User: What surface of invasion protein IalB, from Rhodobacterales, does this 64-residue minibinder cover?

Target, possibly one domain of the protein: MKVELKVDAAMTRLMIALLISCLPATGVLAEWAMRPPKAGDDNGSAVVQNAEGHRLKIGCGNGGSIAISLTPDTRPADLKFVGDGAVIYFRVDGGRPLQMPATCGTQGCYQDFMLGGEPWPISQMRAITSALRVGSSVDVLLGGKIMSRFDLSGSSAALSELEARTQCDGL

Starting binder: DEYRREIEDLIREYDLPPDVAAVIRRVLDAFEDKGFIHRILRKLIERNAGNTKAIKSIANFLLD

The two are predicted to dock like this:
């Protein structure tokens, strides 16, 4: 009897340990979250992190400006020397890629505020955010190669929270 | 040091309001790769010269 009880206790601890070990994969799969403005700042963001630790961030300021960044530097090795005028693409669920001109470097890719000297219209930013709301996953591409991939679970809720906390329309 | 002077020159050239200039300086200080962030800040300021609200909002995004 005592031996069976001792074995039962060890089996219980093993089952608990296995359950803990079998809990969601690493902390690398994160849902989309809204990050409110810090004290003294007027900008918030919606952000997601993938299994590789890459972060896609969408910001909206009280001035209604939309910004997008991908961090850290995830450029393919043969494309690390793309200068100004890089164009990254967002491909939601294998659909039509949506372009975003970007400045890319050692700390990631950030939305470019100039494309051939022409303003980059907010409607193109909204096309990207709208696609991110309704999909399951997004590939982020440079030069035809995938820089990152993100799960889109919770994107619509996070973007709606961001819109509620900022002055951007039509996220 | 060299990038700080160039950013201060841009702030002066475009007559940025003090609150906007303060955020720009915070962005410059927050990024380790000064050449990279200087290139971003120059584009931000030059492209949006008539829209200081947009400059401030995007600079705050860079800090977050």
């Amino acid at each position: 009897m005592k031996v069976e009880l001792k074995v039962d206790a060890a089996m219980t601890r093993l089952m608990i340990a296995l359950l803990i070990s079998c809990l969601p994969a690493t902390g690398v799969l994160a849902e989309w979250a809204m990050r409110p403005p810090k004290a003294g700042d007027d900008n918030g963001s919606a952000v997601v992190q993938n299994a590789e630790g890459h972060r896609l961030k969408i910001g909206c300021g009280n001035g209604g400006s939309i910004a997008i960044s991908l961090t850290p530097d995830t450029r393919p090795a043969d494309l690390k020397f793309v200068g100004d005028g890089a164009v990254i693409y967002f491909r939601v669920d294998g659909g039509r890629p949506l372009q975003m001109p970007a400045t890319c470097g050692t700390q990631g890719c950030y939305q470019d505020f100039m494309l051939g000297g022409e303003p980059w219209p907010i409607s193109q930013m909204r096309a990207i955010t709208s696609a991110l709301r309704v999909g399951s996953s997004v590939d982020v591409l440079l030069g035809g190669k995938i820089m990152s991939r993100f799960d889109l679970s919770g994107s619509s809720a996070a973007l709606s929270e961001l819109e509620a906390r900022t002055q951007c329309d039509g996220l | 040091d060299e990038y700080r002077r160039e950013i201060e020159d841009l702030i002066r050239e475009y007559d940025l309001p003090p609150d906007v200039a303060a955020v720009i300086r915070r962005v410059l200080d927050a990024f380790e790769d000064k050449g990279f962030i200087h290139r971003i800040l120059r584009k931000l300021i030059e492209r949006n010269a008539g829209n200081t609200k947009a400059i401030k909002s995007i600079a705050n995004f860079l800090l977050d």

Advisor: It covers several beta strands and their neighbouring loops, mainly with its third and fourth helices. The structures and binding outcomes here are all predictions, with no measurements behind them.

User: How does a variant with K to T at position 43 and L to F at 44 compare with the starting baseline?

Advisor: It falls short in predicted affinity. Binder K43 forms salt bridges with target D84 and D112 and a hydrogen bond with T103, whereas threonine only grazes D112. Binder L44 rests against target F113, but phenylalanine finds no lasting partner. Either loss could matter.

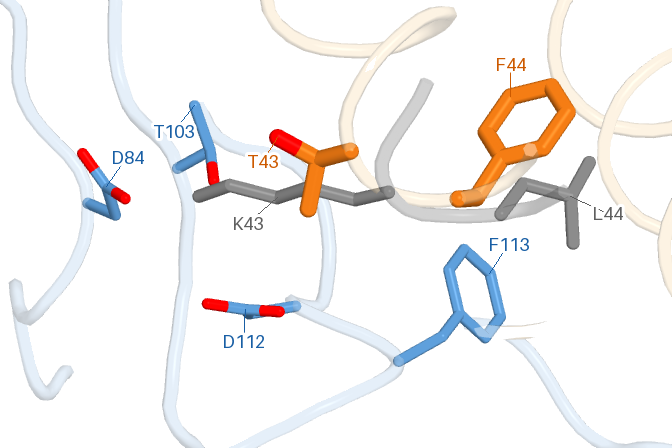
K to T at 43 and L to F at 44, with old side chains gray, new ones orange, and target D84, T103, D112 and F113 blue. The close-ups each come from a single predicted structure, whose polar contacts are dashed; the text goes by what most predictions agree on, which may be fewer bonds.

User: If K to F at position 43 is the only difference, does binding stay the same?

Advisor: No, predicted binding drops sharply, and the binder cannot be placed reliably. Both replacements tried here remove the positive charge, suggesting that the target's two aspartates favor it.

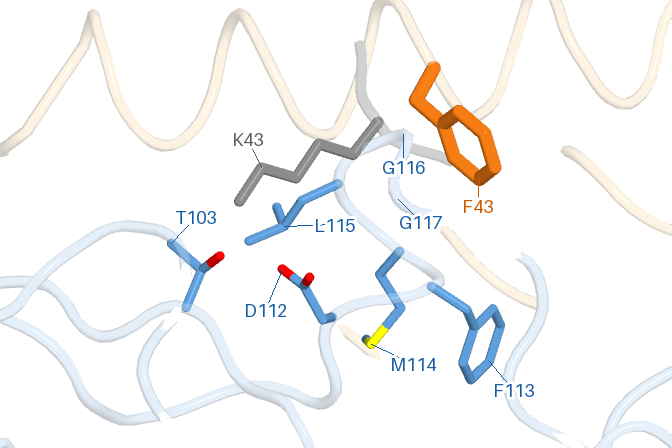
K to F at 43, near target T103, D112 and F113.

User: How does binding shift, if at all, with D to Y at position 33?

Advisor: It shifts downward in the prediction. This binder loop position keeps its backbone hydrogen bond to target Q107 but trades a hydrogen bond to T106 for packing. Binder I40 also loses target T103. A small polar group seems to suit this target loop better.

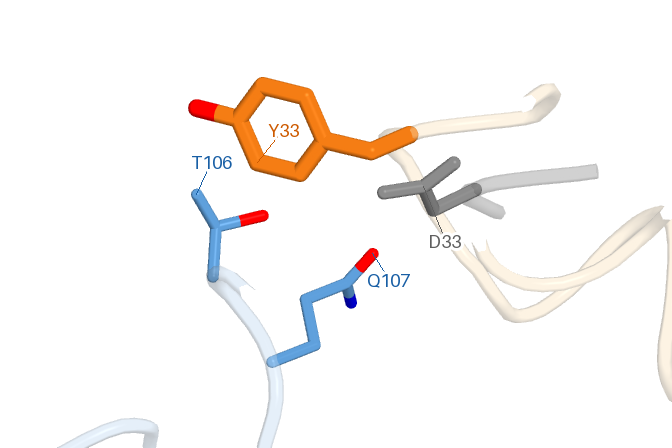
D to Y at 33, beside target T106 and Q107.

User: How does F to E at position 61 compare with the baseline?

Advisor: It falls far short in predicted binding, with no dependable bound arrangement. From helix 4, binder F61 lies across target K57, I58, G59, A67, I68 and S69. Glutamate would probably bury a charge where the flat ring covers these strands.

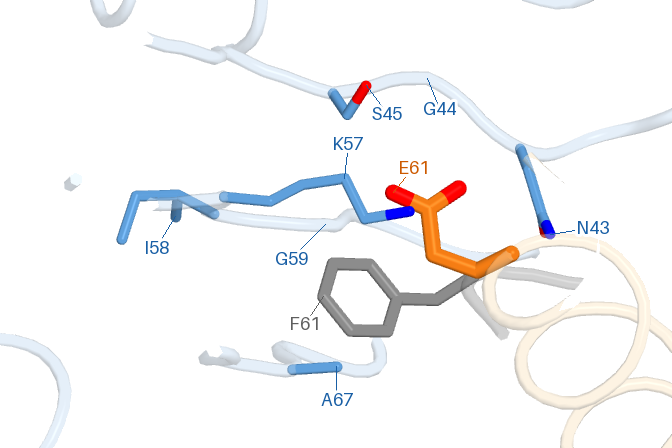
F to E at 61, near target K57, I58, G59 and A67.

User: With F to L at position 31 and S to P at 57, does binding stay the same?

Advisor: No, it is predicted to decrease. Binder F31 lies against target Q107 and Y110, while leucine just brushes Q107. At binder position 57, a backbone hydrogen bond to target N43 gives way to contact with G61. Proline may also strain helix 4, but the two effects cannot be separated.

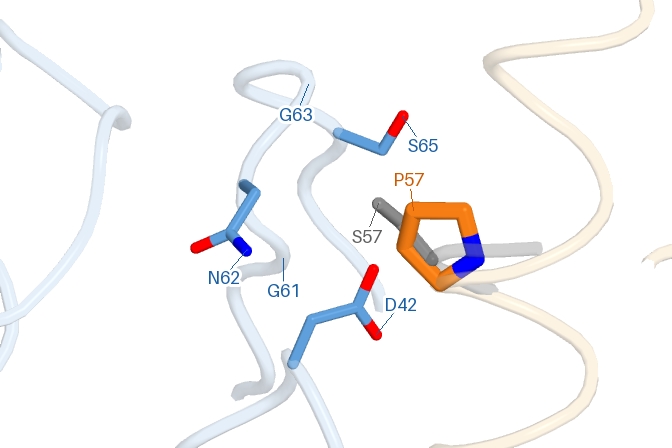
S to P at 57, near target G61, N62 and S65.

User: Does binding shift with F to Y at position 31?

Advisor: It hardly shifts in the prediction, so the baseline stays. The ring still meets target Q107 and Y110, and its hydroxyl adds a hydrogen bond to Y110, perhaps merely replacing one with water.

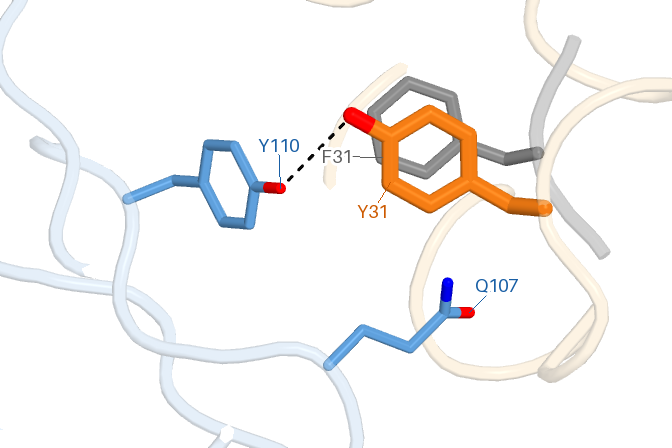
F to Y at 31, beside target Q107 and Y110.

User: How does I to V at position 58 compare?

Advisor: Its computed affinity falls below the baseline's. Binder I58 reaches from helix 4 to target S65 and F113. Valine, one carbon smaller, holds neither contact and probably leaves the space underfilled.

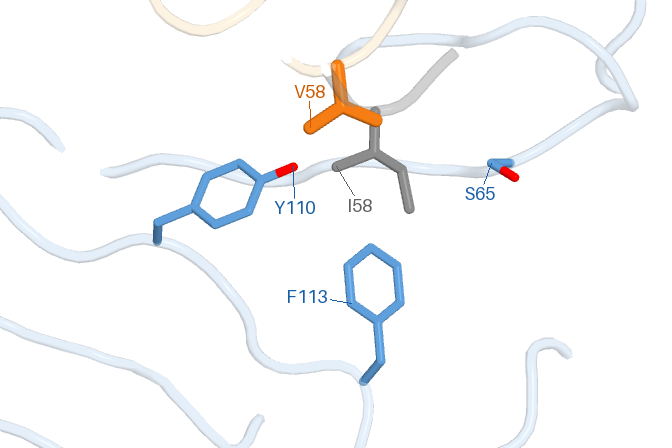
I to V at 58, near target S65, Y110 and F113.

User: If only R to I at position 47 differs, is binding the same?

Advisor: Yes, predicted binding is about the same, and arginine stays. Both side chains reach target M114 from helix 3. Isoleucine also meets F113, without evident benefit.

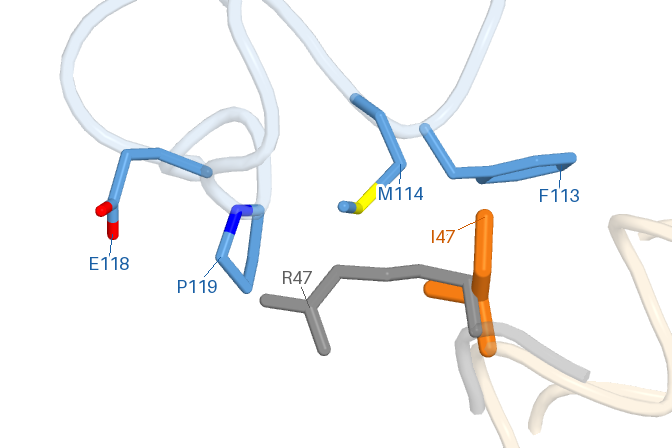
R to I at 47, beside target F113 and M114.

User: How does binding respond to F to L at position 36 with I to D at 40?

Advisor: It shifts far downward in the prediction, leaving no trustworthy placement. In helix 3, binder F36 covers target T103, C104, G105, Q107 and Y110, and binder I40 shares T103 and Y110. Losing the ring, burying a charge, or both could spoil this patch.

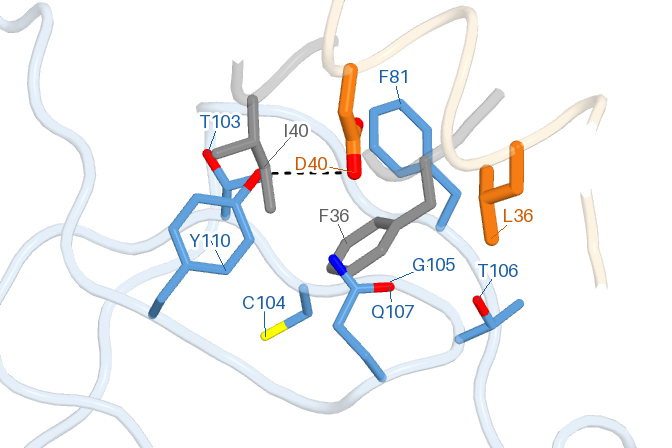
F to L at 36 and I to D at 40, near target T103, G105 and Y110.

User: How does S to Y at position 57 compare?

Advisor: It outperforms the baseline in predicted affinity and is carried forward. Serine makes a backbone hydrogen bond to target N43. Tyrosine lies against target N43, C60, G61, N62 and S65, and hydrogen-bonds to the backbone of G59, C60, G61 and S65. Its longer reach plausibly helps in this setting.

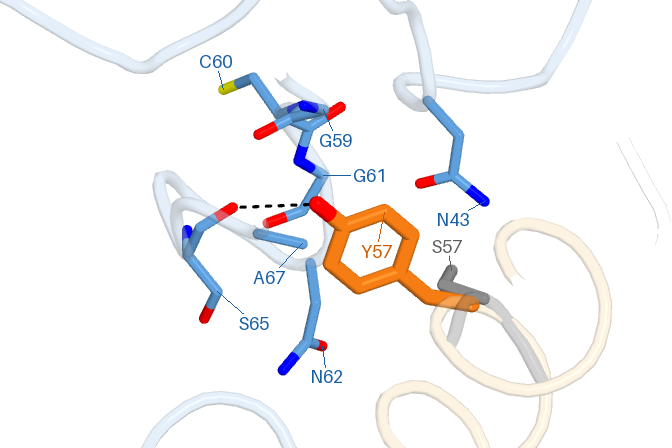
S to Y at 57, with the old binder laid onto the new pose, near target N43, G59, C60, G61 and S65.

User: With N to M at position 48 as the only further substitution, does binding stay the same?

Advisor: No, it is expected to decrease. Binder N48, in helix 3, only skims target L115, and methionine has no stable contact. Binder Y57 loses its hydrogen bond to target G61, but these small changes do not clearly explain the result.

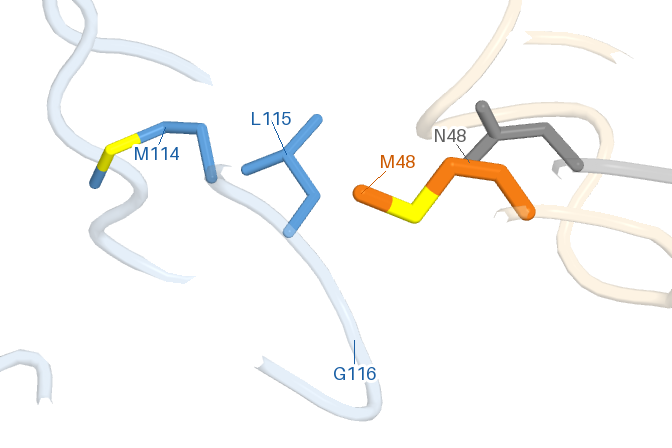
N to M at 48, near target M114, L115 and G116.

User: Does binding shift with A to L at position 54 and I to F at 58?

Advisor: It shifts upward in the prediction, and both substitutions join the baseline. Binder I58, which meets target M114 in the Y57 design, becomes a ring against target A67 and F113. Binder position 54 goes from brushing target N62 to brushing N62 and S65. Fuller hydrophobic packing along helix 4 may explain the gain, though neither substitution is isolated.

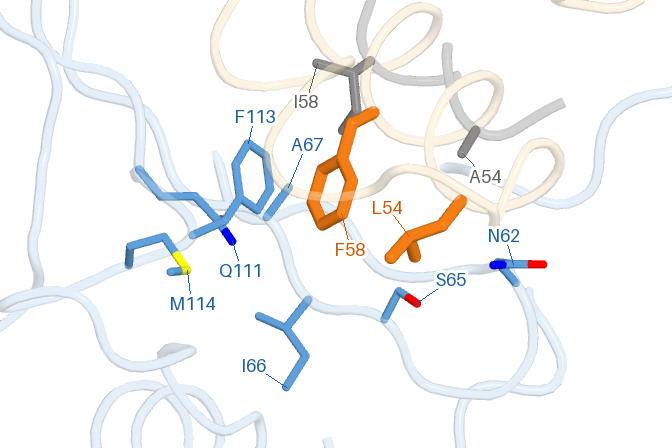
A to L at 54 and I to F at 58, near target N62, S65, A67 and F113.

User: How does F to A at position 36 with K to S at 53 compare?

Advisor: It falls far short of the baseline in modelled affinity. Alanine scarcely reaches target T103, C104 and G105 and loses Q107 and Y110. Binder position 53 gives up only a faint contact with target N62. The missing ring is a plausible cause, but both substitutions may contribute.

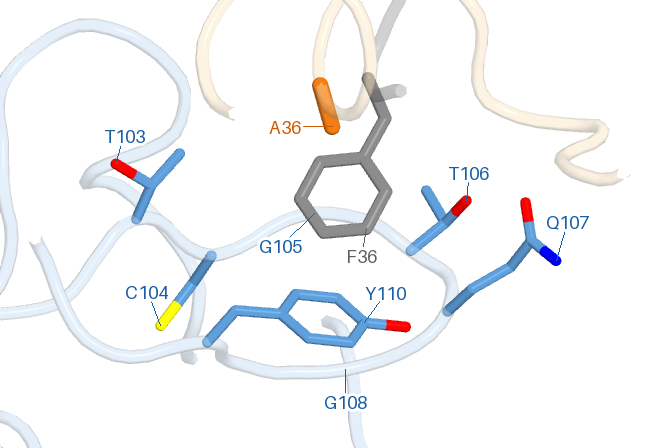
F to A at 36, near target T103, C104, G105, Q107 and Y110.

User: With R to A at position 47 and F to L at 58, is binding unchanged?

Advisor: No, predicted binding decreases greatly. Binder position 47 keeps target F113 and M114 but loses the salt bridge to D112 that arginine makes in this baseline. Binder L58 retains target F113 but loses A67. The cost may come from either position or both.

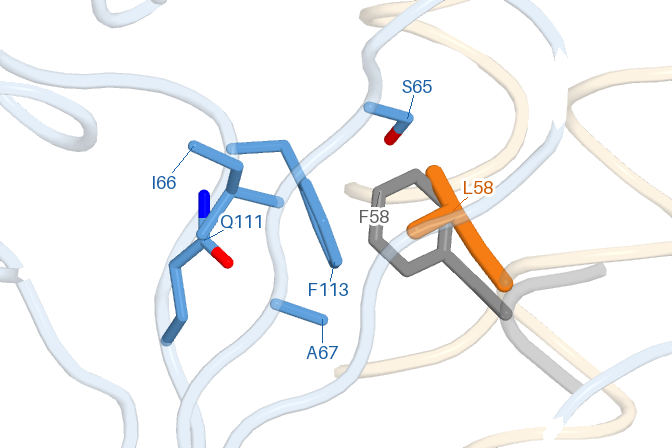
F to L at 58, near target S65, A67 and F113.

User: How does binding shift, if at all, with K to R at position 53?

Advisor: It is predicted to shift downward, although the charge is preserved. This helix 4 position loses its light contact with target N62. Binder Y57 also loses N62 while regaining a hydrogen bond to target G61, so the contacts offer no clear explanation.

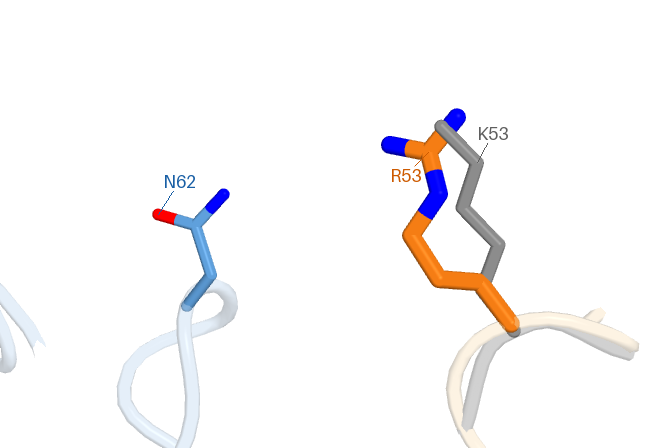
K to R at 53, near target N62.

User: How does Y to S at position 57 compare with the baseline?

Advisor: It outperforms the baseline in predicted affinity and is kept. Serine gives up tyrosine's broad contacts, but touches target G61 and hydrogen-bonds to D42 and the backbone of N62. Binder K43, L54 and N60 gain packing against target D112, S65 and D41, respectively. Tyrosine is favored alongside binder A54 and I58, and serine alongside L54 and F58, so the preferred size here seems to depend on the neighbours.

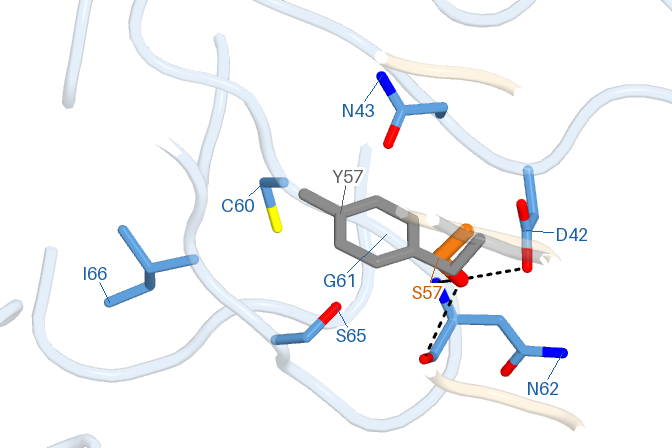
Y to S at 57, near target D42, G61, N62 and S65.

User: Which design is best overall?

Advisor: It is the one that differs from the start only by A to L at 54 and I to F at 58. Its predicted binding is far better than the start's, and its interface is confidently modelled.

Its sequence: DEYRREIEDLIREYDLPPDVAAVIRRVLDAFEDKGFIHRILRKLIERNAGNTKLIKSFANFLLD

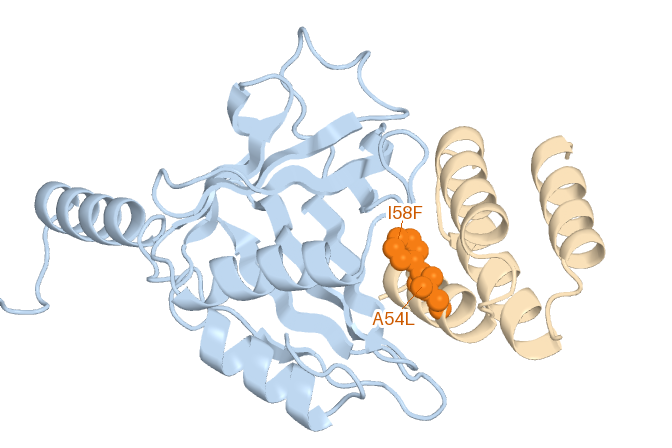
The whole final complex, with the target pale blue, the binder pale orange, and the changed side chains, L54 and F58, as orange spheres.

User: What does this target want from a binder?

Advisor: The predictions favor aromatic rings on its strands: binder F36 on the patch around target T103 and Y110, supported by binder I40 and F or Y at 31, and binder F61 over target G59 and A67. They also favor binder L54 and F58 together against target S65, A67 and F113, with a small serine at binder position 57 once that pair is present.

Among polar contacts, they favor binder K43 between target D84 and D112, and binder D33 beside target T106. Binder R39, R47 and D64 add salt bridges to target D84, D112 and R35, though the separate worth of those bridges is untested.

They argue against removing the charge at binder position 43, shrinking the hydrophobic anchors, or replacing them with acids. Extra contacts alone do not ensure a predicted gain, and a substitution is worth revisiting when its neighbours change.